Engineer: The target is an archaeal MBL fold metallo-hydrolase, with this sequence: MEEELSLIVNLRGELIVVSGCSHRGVVNTVKYAMAVTGVPNVRAVIGGLHLMIFSEKRVARTIEELAKLEVKEFYIGHCTGEKAIKQFKSAFGEVVHRTKSGMVITL

The starting minibinder is: GPGTVTVIFISNVDPRVRVELEDMRTGKVQTRRADIPGDGKPHPVVLEDEDRDNPVDLRIFVRDVKTGKIFVLELIKKN

Co-folded model of the target and the binder:
Amino acid sequence: MEEELSLIVNLRGELIVVSGCSHRGVVNTVKYAMAVTGVPNVRAVIGGLHLMIFSEKRVARTIEELAKLEVKEFYIGHCTGEKAIKQFKSAFGEVVHRTKSGMVITL
Amino acid sequence: GPGTVTVIFISNVDPRVRVELEDMRTGKVQTRRADIPGDGKPHPVVLEDEDRDNPVDLRIFVRDVKTGKIFVLELIKKN
Repeated sequence: MEEELSLIVNLRGELIVVSGCSHRGVVNTVKYAMAVTGVPNVRAVIGGLHLMIFSEKRVARTIEELAKLEVKEFYIGHCTGEKAIKQFKSAFGEVVHRTKSGMVITL
Repeated sequence: GPGTVTVIFISNVDPRVRVELEDMRTGKVQTRRADIPGDGKPHPVVLEDEDRDNPVDLRIFVRDVKTGKIFVLELIKKN
């Protein structure tokens, strides 16, 4: 089982959710972030999301749920997987950004 | 609340973290260190945002001391 460290930045009434390369579901992480902070506005989701091991159908459901949560931008790394990245770009378009480890995220 | 930046950690691996908030206009840096329980629960680290009326020109560094991994988030005034 891979290490998991996630972090939530509450910056001026908006959430930035950083998910590590982990087994924790990104949708659940975002929902939890909203619940524990009471902040409904999710500016960005950042990290690997660890979707490469899931079926196309499971990734599509994840995308649908993230859209319902109105996440504004995505910064995703190689742990997401090329197939899943393509699905994200098809669904969300230009708000999907590809990252490398240690990348500076500028908002 | 107004005038704070909160970084909340959720982990299953007992990380040791260093969080820095840099005001890029003044060069002032606040540093916080914490041992985060790996219990899957939220653990906040709170920093003070001294320039509450200017939401830009901040840089947040989050370092996992045990692994050396670093995450940097910038909020910079744009065009």

Analyst: All structures and outcomes here are computed, with effects inferred by comparing predicted interfaces rather than measured.

Engineer: What does F71S do in the binder's sixth strand?

Analyst: It underperforms the starting design, our reference, in silico. F71 rests against target L7, V18 and I46, whereas serine only grazes L7. This hydrophobic patch probably needs a large side chain to cover it.

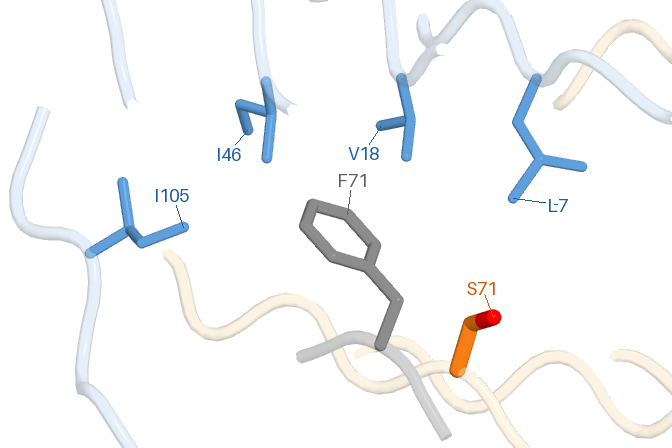
F71S near target L7, V18, I46 and I105, with the old side chain gray, the new one orange and target residues blue. Throughout, dashed lines are the polar contacts of just the one model drawn; the text follows the consensus of the predictions, so the two can differ.

Engineer: And S11H, in the first strand?

Analyst: That scores below the reference. Histidine keeps serine's hydrogen bond to the target E4 backbone and its contact with L5, and also reaches E3. Binder N12 gains a hydrogen bond, but binder F9 loses target L5. The contacts do not clearly explain the decline.

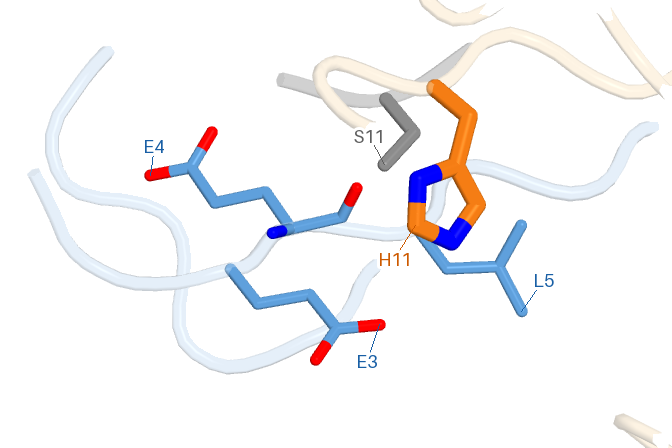
S11H beside target E3, E4 and L5.

Engineer: Suppose we combine T4E, V5P, K41R and V62N.

Analyst: The variant is far less likely to bind, by the model, which cannot place it reliably. In the reference, binder V5 touches target L11 and binder V62 touches target L7, while T4 and K41 are peripheral. Proline could disrupt the first strand, and asparagine puts a polar group against leucine, but neither is tested alone.

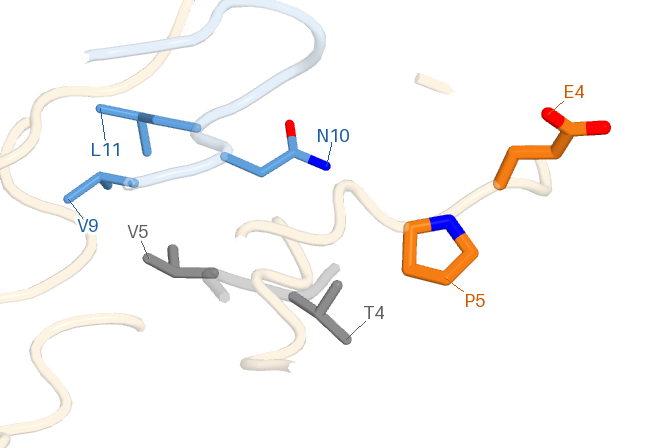
V5P and T4E overlaid on the earlier pose, near target V9, N10 and L11.

Engineer: How about F9H, G40Q, E48D and V72F?

Analyst: They score far below the reference, with no dependable binding pose. Binder F9 normally covers target L5 and L7, and V72 lies against target V104 while pairing with the I105 backbone. G40 and E48 make little or no contact. A more polar ring at 9 or extra bulk at 72 could be responsible, but the effects cannot be separated.

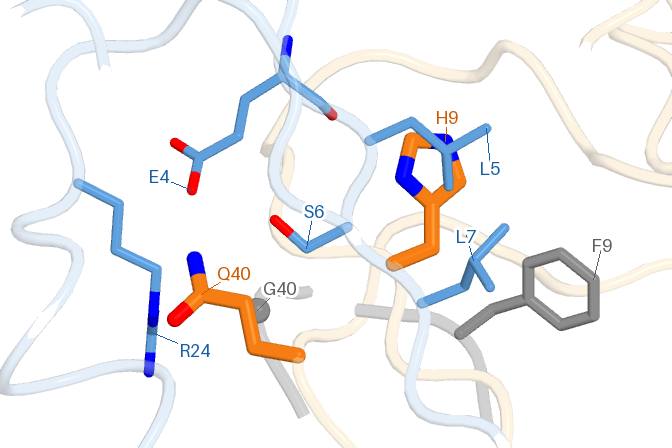
F9H and G40Q overlaid on the earlier pose, with target E4, L5, S6, L7 and R24.

Engineer: What happens with T4S, F9Y, I10T and E74D?

Analyst: This set is expected to hurt, and the pose shifts. Binder residue 10 pairs with target E4 instead of S6, and residue 74 with target M103 and I105 instead of I105 and L107. Both strands thus slip by about two residues, leaving binder S4 paired with target N10 and Y9 hydrogen-bonded to target E3. The new alignment may fit less well, though no single substitution can be blamed.

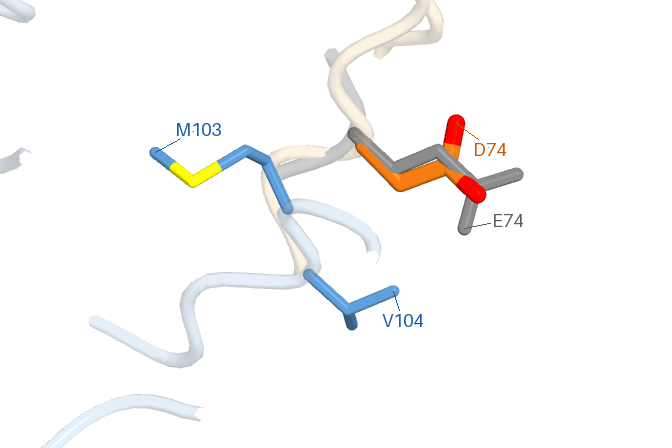
E74D near target M103 and V104, with the old binder overlaid on the new pose.

Engineer: What about R52P, in a loop?

Analyst: It outperforms the reference in silico and takes its place. The arginine has no stable target contact, whereas the proline's backbone hydrogen-bonds to target R12. Binder L58 and I60 also gain contacts with target L11 and V9. Proline may steady the loop, and removing a positive charge near R12 could help too.

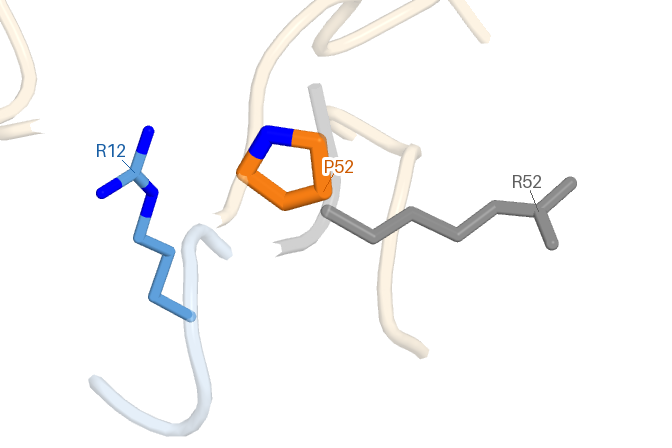
R52P beside target R12.

Engineer: With P52 in place, what does V7R do?

Analyst: Binding becomes far less likely, by the model, and no reliable pose emerges. Binder V7 sits against target L7, in the middle of the paired first strand. A long, charged side chain probably cannot be accommodated in that nonpolar space.

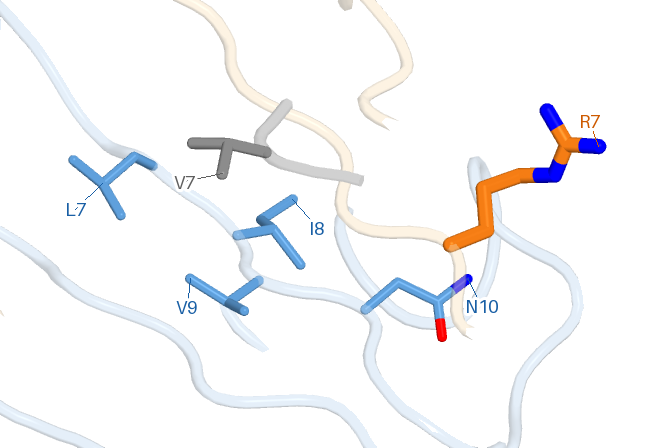
V7R overlaid on the earlier pose, near target L7, I8, V9 and N10.

Engineer: And F9Y by itself?

Analyst: It scores below the reference. Tyrosine still contacts target L5 and L7, and binder N12 gains hydrogen bonds, but binder V7 loses target L7 and the sixth strand loses its backbone bonds to target M103. The added hydroxyl may sit poorly among leucines, though that remains an inference.

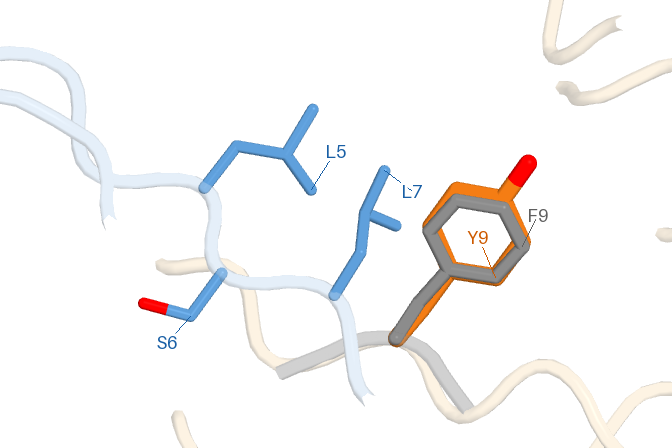
F9Y against target L5, S6 and L7.

Engineer: How do T6S, I8Y, P55Q and F71Y fare together?

Analyst: They come out about level, so the reference stays. Binder positions 6 and 8 keep their backbone bonds, and Y8 also reaches target V36 and T37. Y71 retains target L7 and V18 but loses I46. Position 55 remains marginal, while binder P52 and N54 lose their bonds to target R12. Gains and losses may cancel.

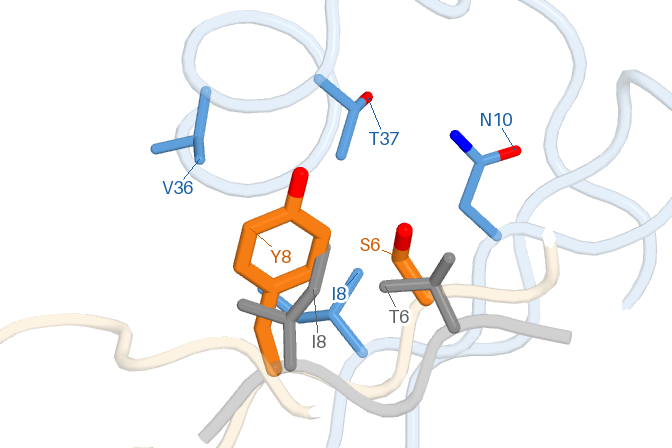
I8Y and T6S with target I8, N10, V36 and T37.

Engineer: What of K41Y, D64E, V72E and L73I?

Analyst: The model sees essentially no difference, and the reference is kept. Binder E72 contacts target V104 and pairs with I105 in place of M103. Binder I73 keeps target I16 and trades I105 for I46, E64 reaches target L5, and Y41 stays peripheral. Since backbone pairing needs no particular side chain, position 72 may have some latitude.

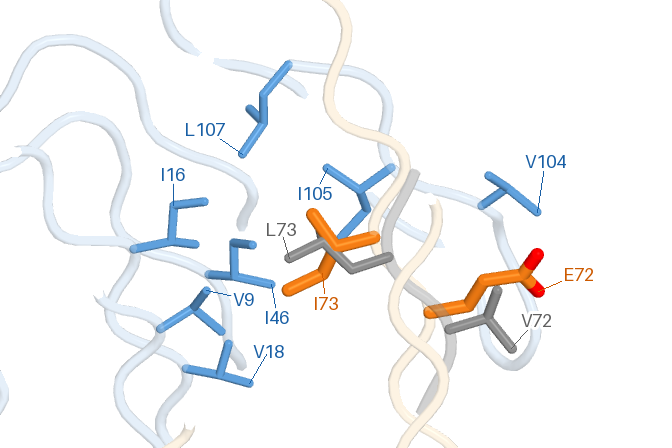
L73I and V72E with target V9, I16, V18, I46, V104, I105 and L107.

Engineer: Take D49E, P52Y, V56I and L58D.

Analyst: That variant underperforms in silico. Binder E49 keeps the salt bridge to target R12, D58 adds another, and I56 bonds to it through the backbone. However, positions 52 and 54 lose their bonds to R12, and position 58 gives up target L11. Extra charge pairing apparently does not offset the combined losses.

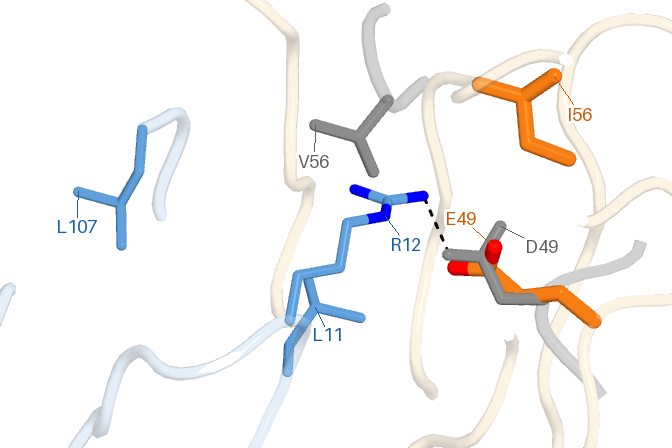
V56I and D49E near target L11, R12 and L107.

Engineer: What does I76R do, just past the sixth strand?

Analyst: It is expected to help, and it becomes the reference. Isoleucine contacts target V104 and pairs with I105 and L107, while arginine lies against T106 and keeps only the L107 pairing. Elsewhere, binder V5 and D49 gain target L11. Arginine may suit the polar surroundings at the strand's end, but the contacts offer no firm explanation.

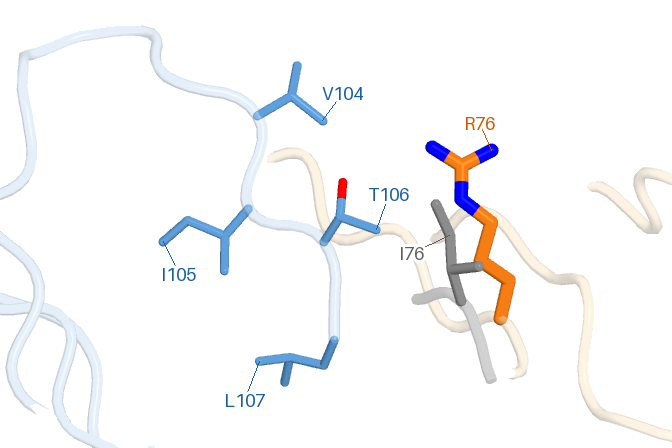
I76R alongside target V104, I105, T106 and L107.

Engineer: Carrying P52 and R76, what about V7A?

Analyst: Alanine scores below the reference. It only brushes target L7 and I8, where valine fits against L7, and binder N12 and N54 each lose a hydrogen bond. Taken with V7R, this suggests a site that needs moderate nonpolar bulk.

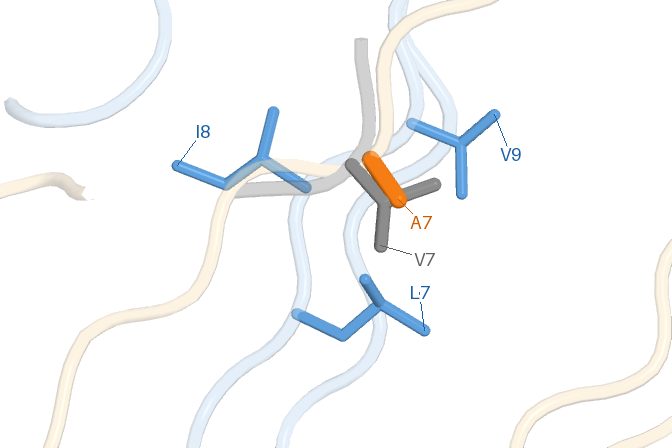
V7A near target L7, I8 and V9.

Engineer: And K78Q, near the binder's C-terminus?

Analyst: The prediction is about unchanged, so the reference stands. Neither side chain makes a lasting target contact, which probably explains the indifference. A salt bridge appears between binder K69 and target E4, without evident benefit.

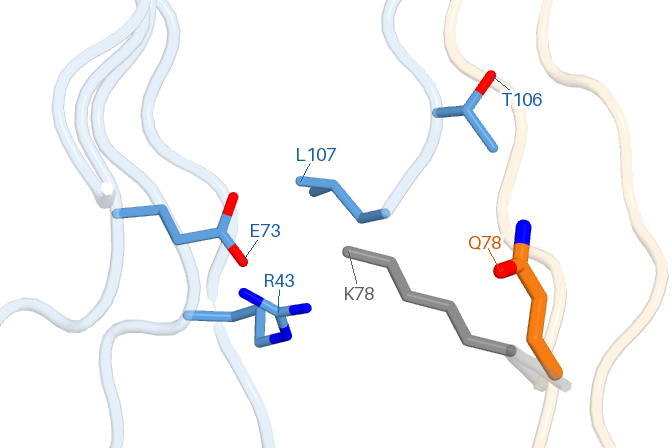
K78Q with target R43, E73, T106 and L107.

Engineer: How about L58V, D64T, E74K and L75Y?

Analyst: Together they make binding more likely, by the model, and all four enter the reference. Binder T64 hydrogen-bonds to target E3, replacing a contact with L5. K74 loses a hydrogen bond to target T106 but keeps the backbone pairing with I105 and L107. Y75 holds target L11 and exchanges I16 and L107 for R12, while V58 retreats from L11. Removing two negative charges may suit this glutamate-rich target, but the credit belongs to the set.

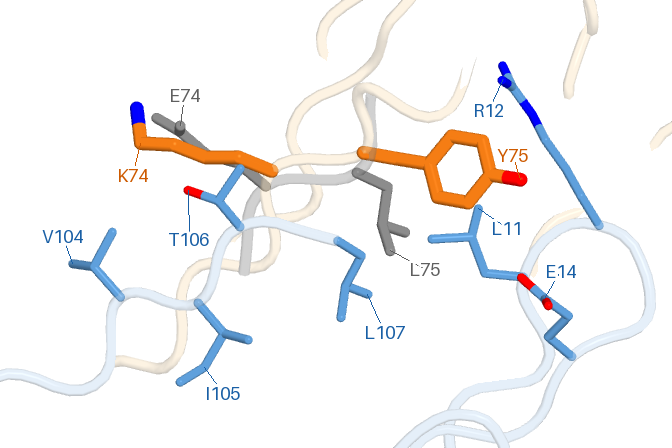
E74K and L75Y with target L11, R12, E14, V104, I105, T106 and L107.

Engineer: From that design, what does D49P do?

Analyst: It is expected to hurt. Aspartate forms a salt bridge with target R12, whereas proline makes no lasting contact, and binder P52 loses its bond to R12 as well. The acid probably helps anchor this loop.

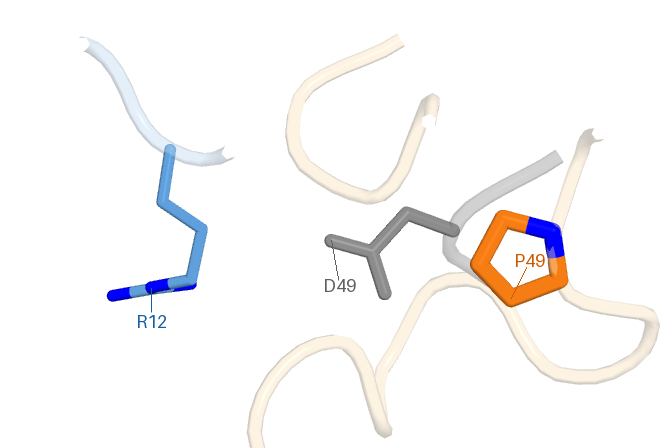
D49P near target R12.

Engineer: And I10L, in the first strand?

Analyst: It scores about the same, leaving the reference in place. Leucine preserves the backbone bond to target S6 and the contact with Y32, and adds target I8. The two similarly sized hydrophobic residues appear interchangeable here.

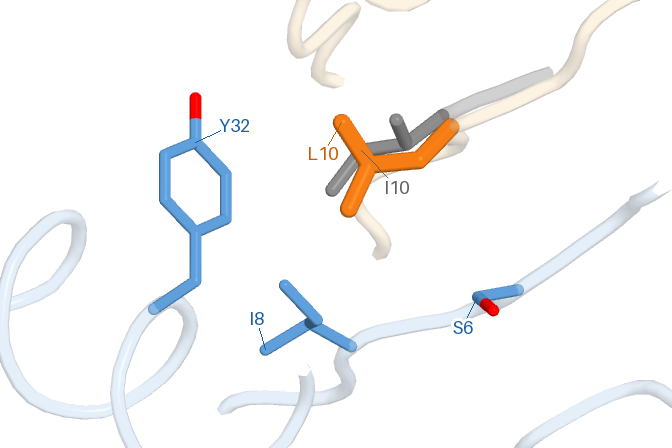
I10L with target S6, I8 and Y32.

Engineer: Which design is best overall?

Analyst: The one carrying R52P, L58V, D64T, E74K, L75Y and I76R. It far outperforms the start in silico, with a confidently predicted interface. Its sequence is: GPGTVTVIFISNVDPRVRVELEDMRTGKVQTRRADIPGDGKPHPVVLEDEDPDNPVDVRIFVRTVKTGKIFVLKYRKKN

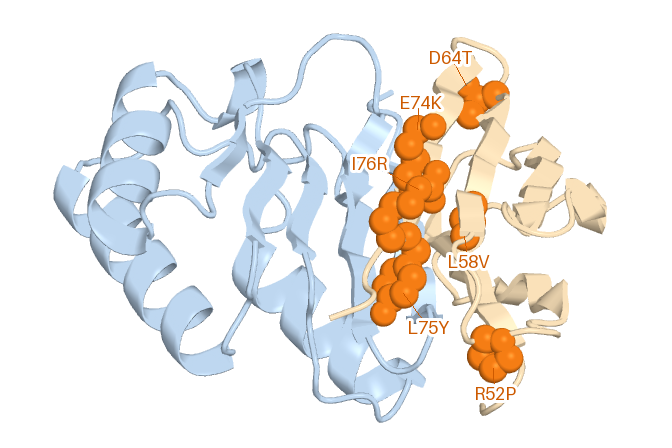
The final complex, with the target pale blue, the binder pale orange and side chains that differ from the start as orange spheres.

Engineer: So what does this target want from a binder?

Analyst: The predictions favor two strands paired with the target's backbone. Binder positions 6, 8 and 10 pair with target N10, I8 and S6, while 72, 74 and 76 pair with target M103, I105 and L107.

They also favor nonpolar cover for target L5, L7, V9, L11, I16 and V18. That means valine at binder position 7, phenylalanine at 9 and a large aromatic at 71, supported by aliphatic residues at 5, 60, 62 and 73. Isoleucine or leucine serves at 10.

At the edges, the model prefers an acid at binder position 49 facing target R12, proline at 52, serine at 11 and arginine at 76. V58, T64, K74 and Y75 are supported only as a group.

The predictions argue against arginine or alanine at 7, tyrosine at 9, histidine at 11, serine at 71, proline at 49 and combinations that shift the strand pairing. New contacts alone are no assurance of better predicted binding.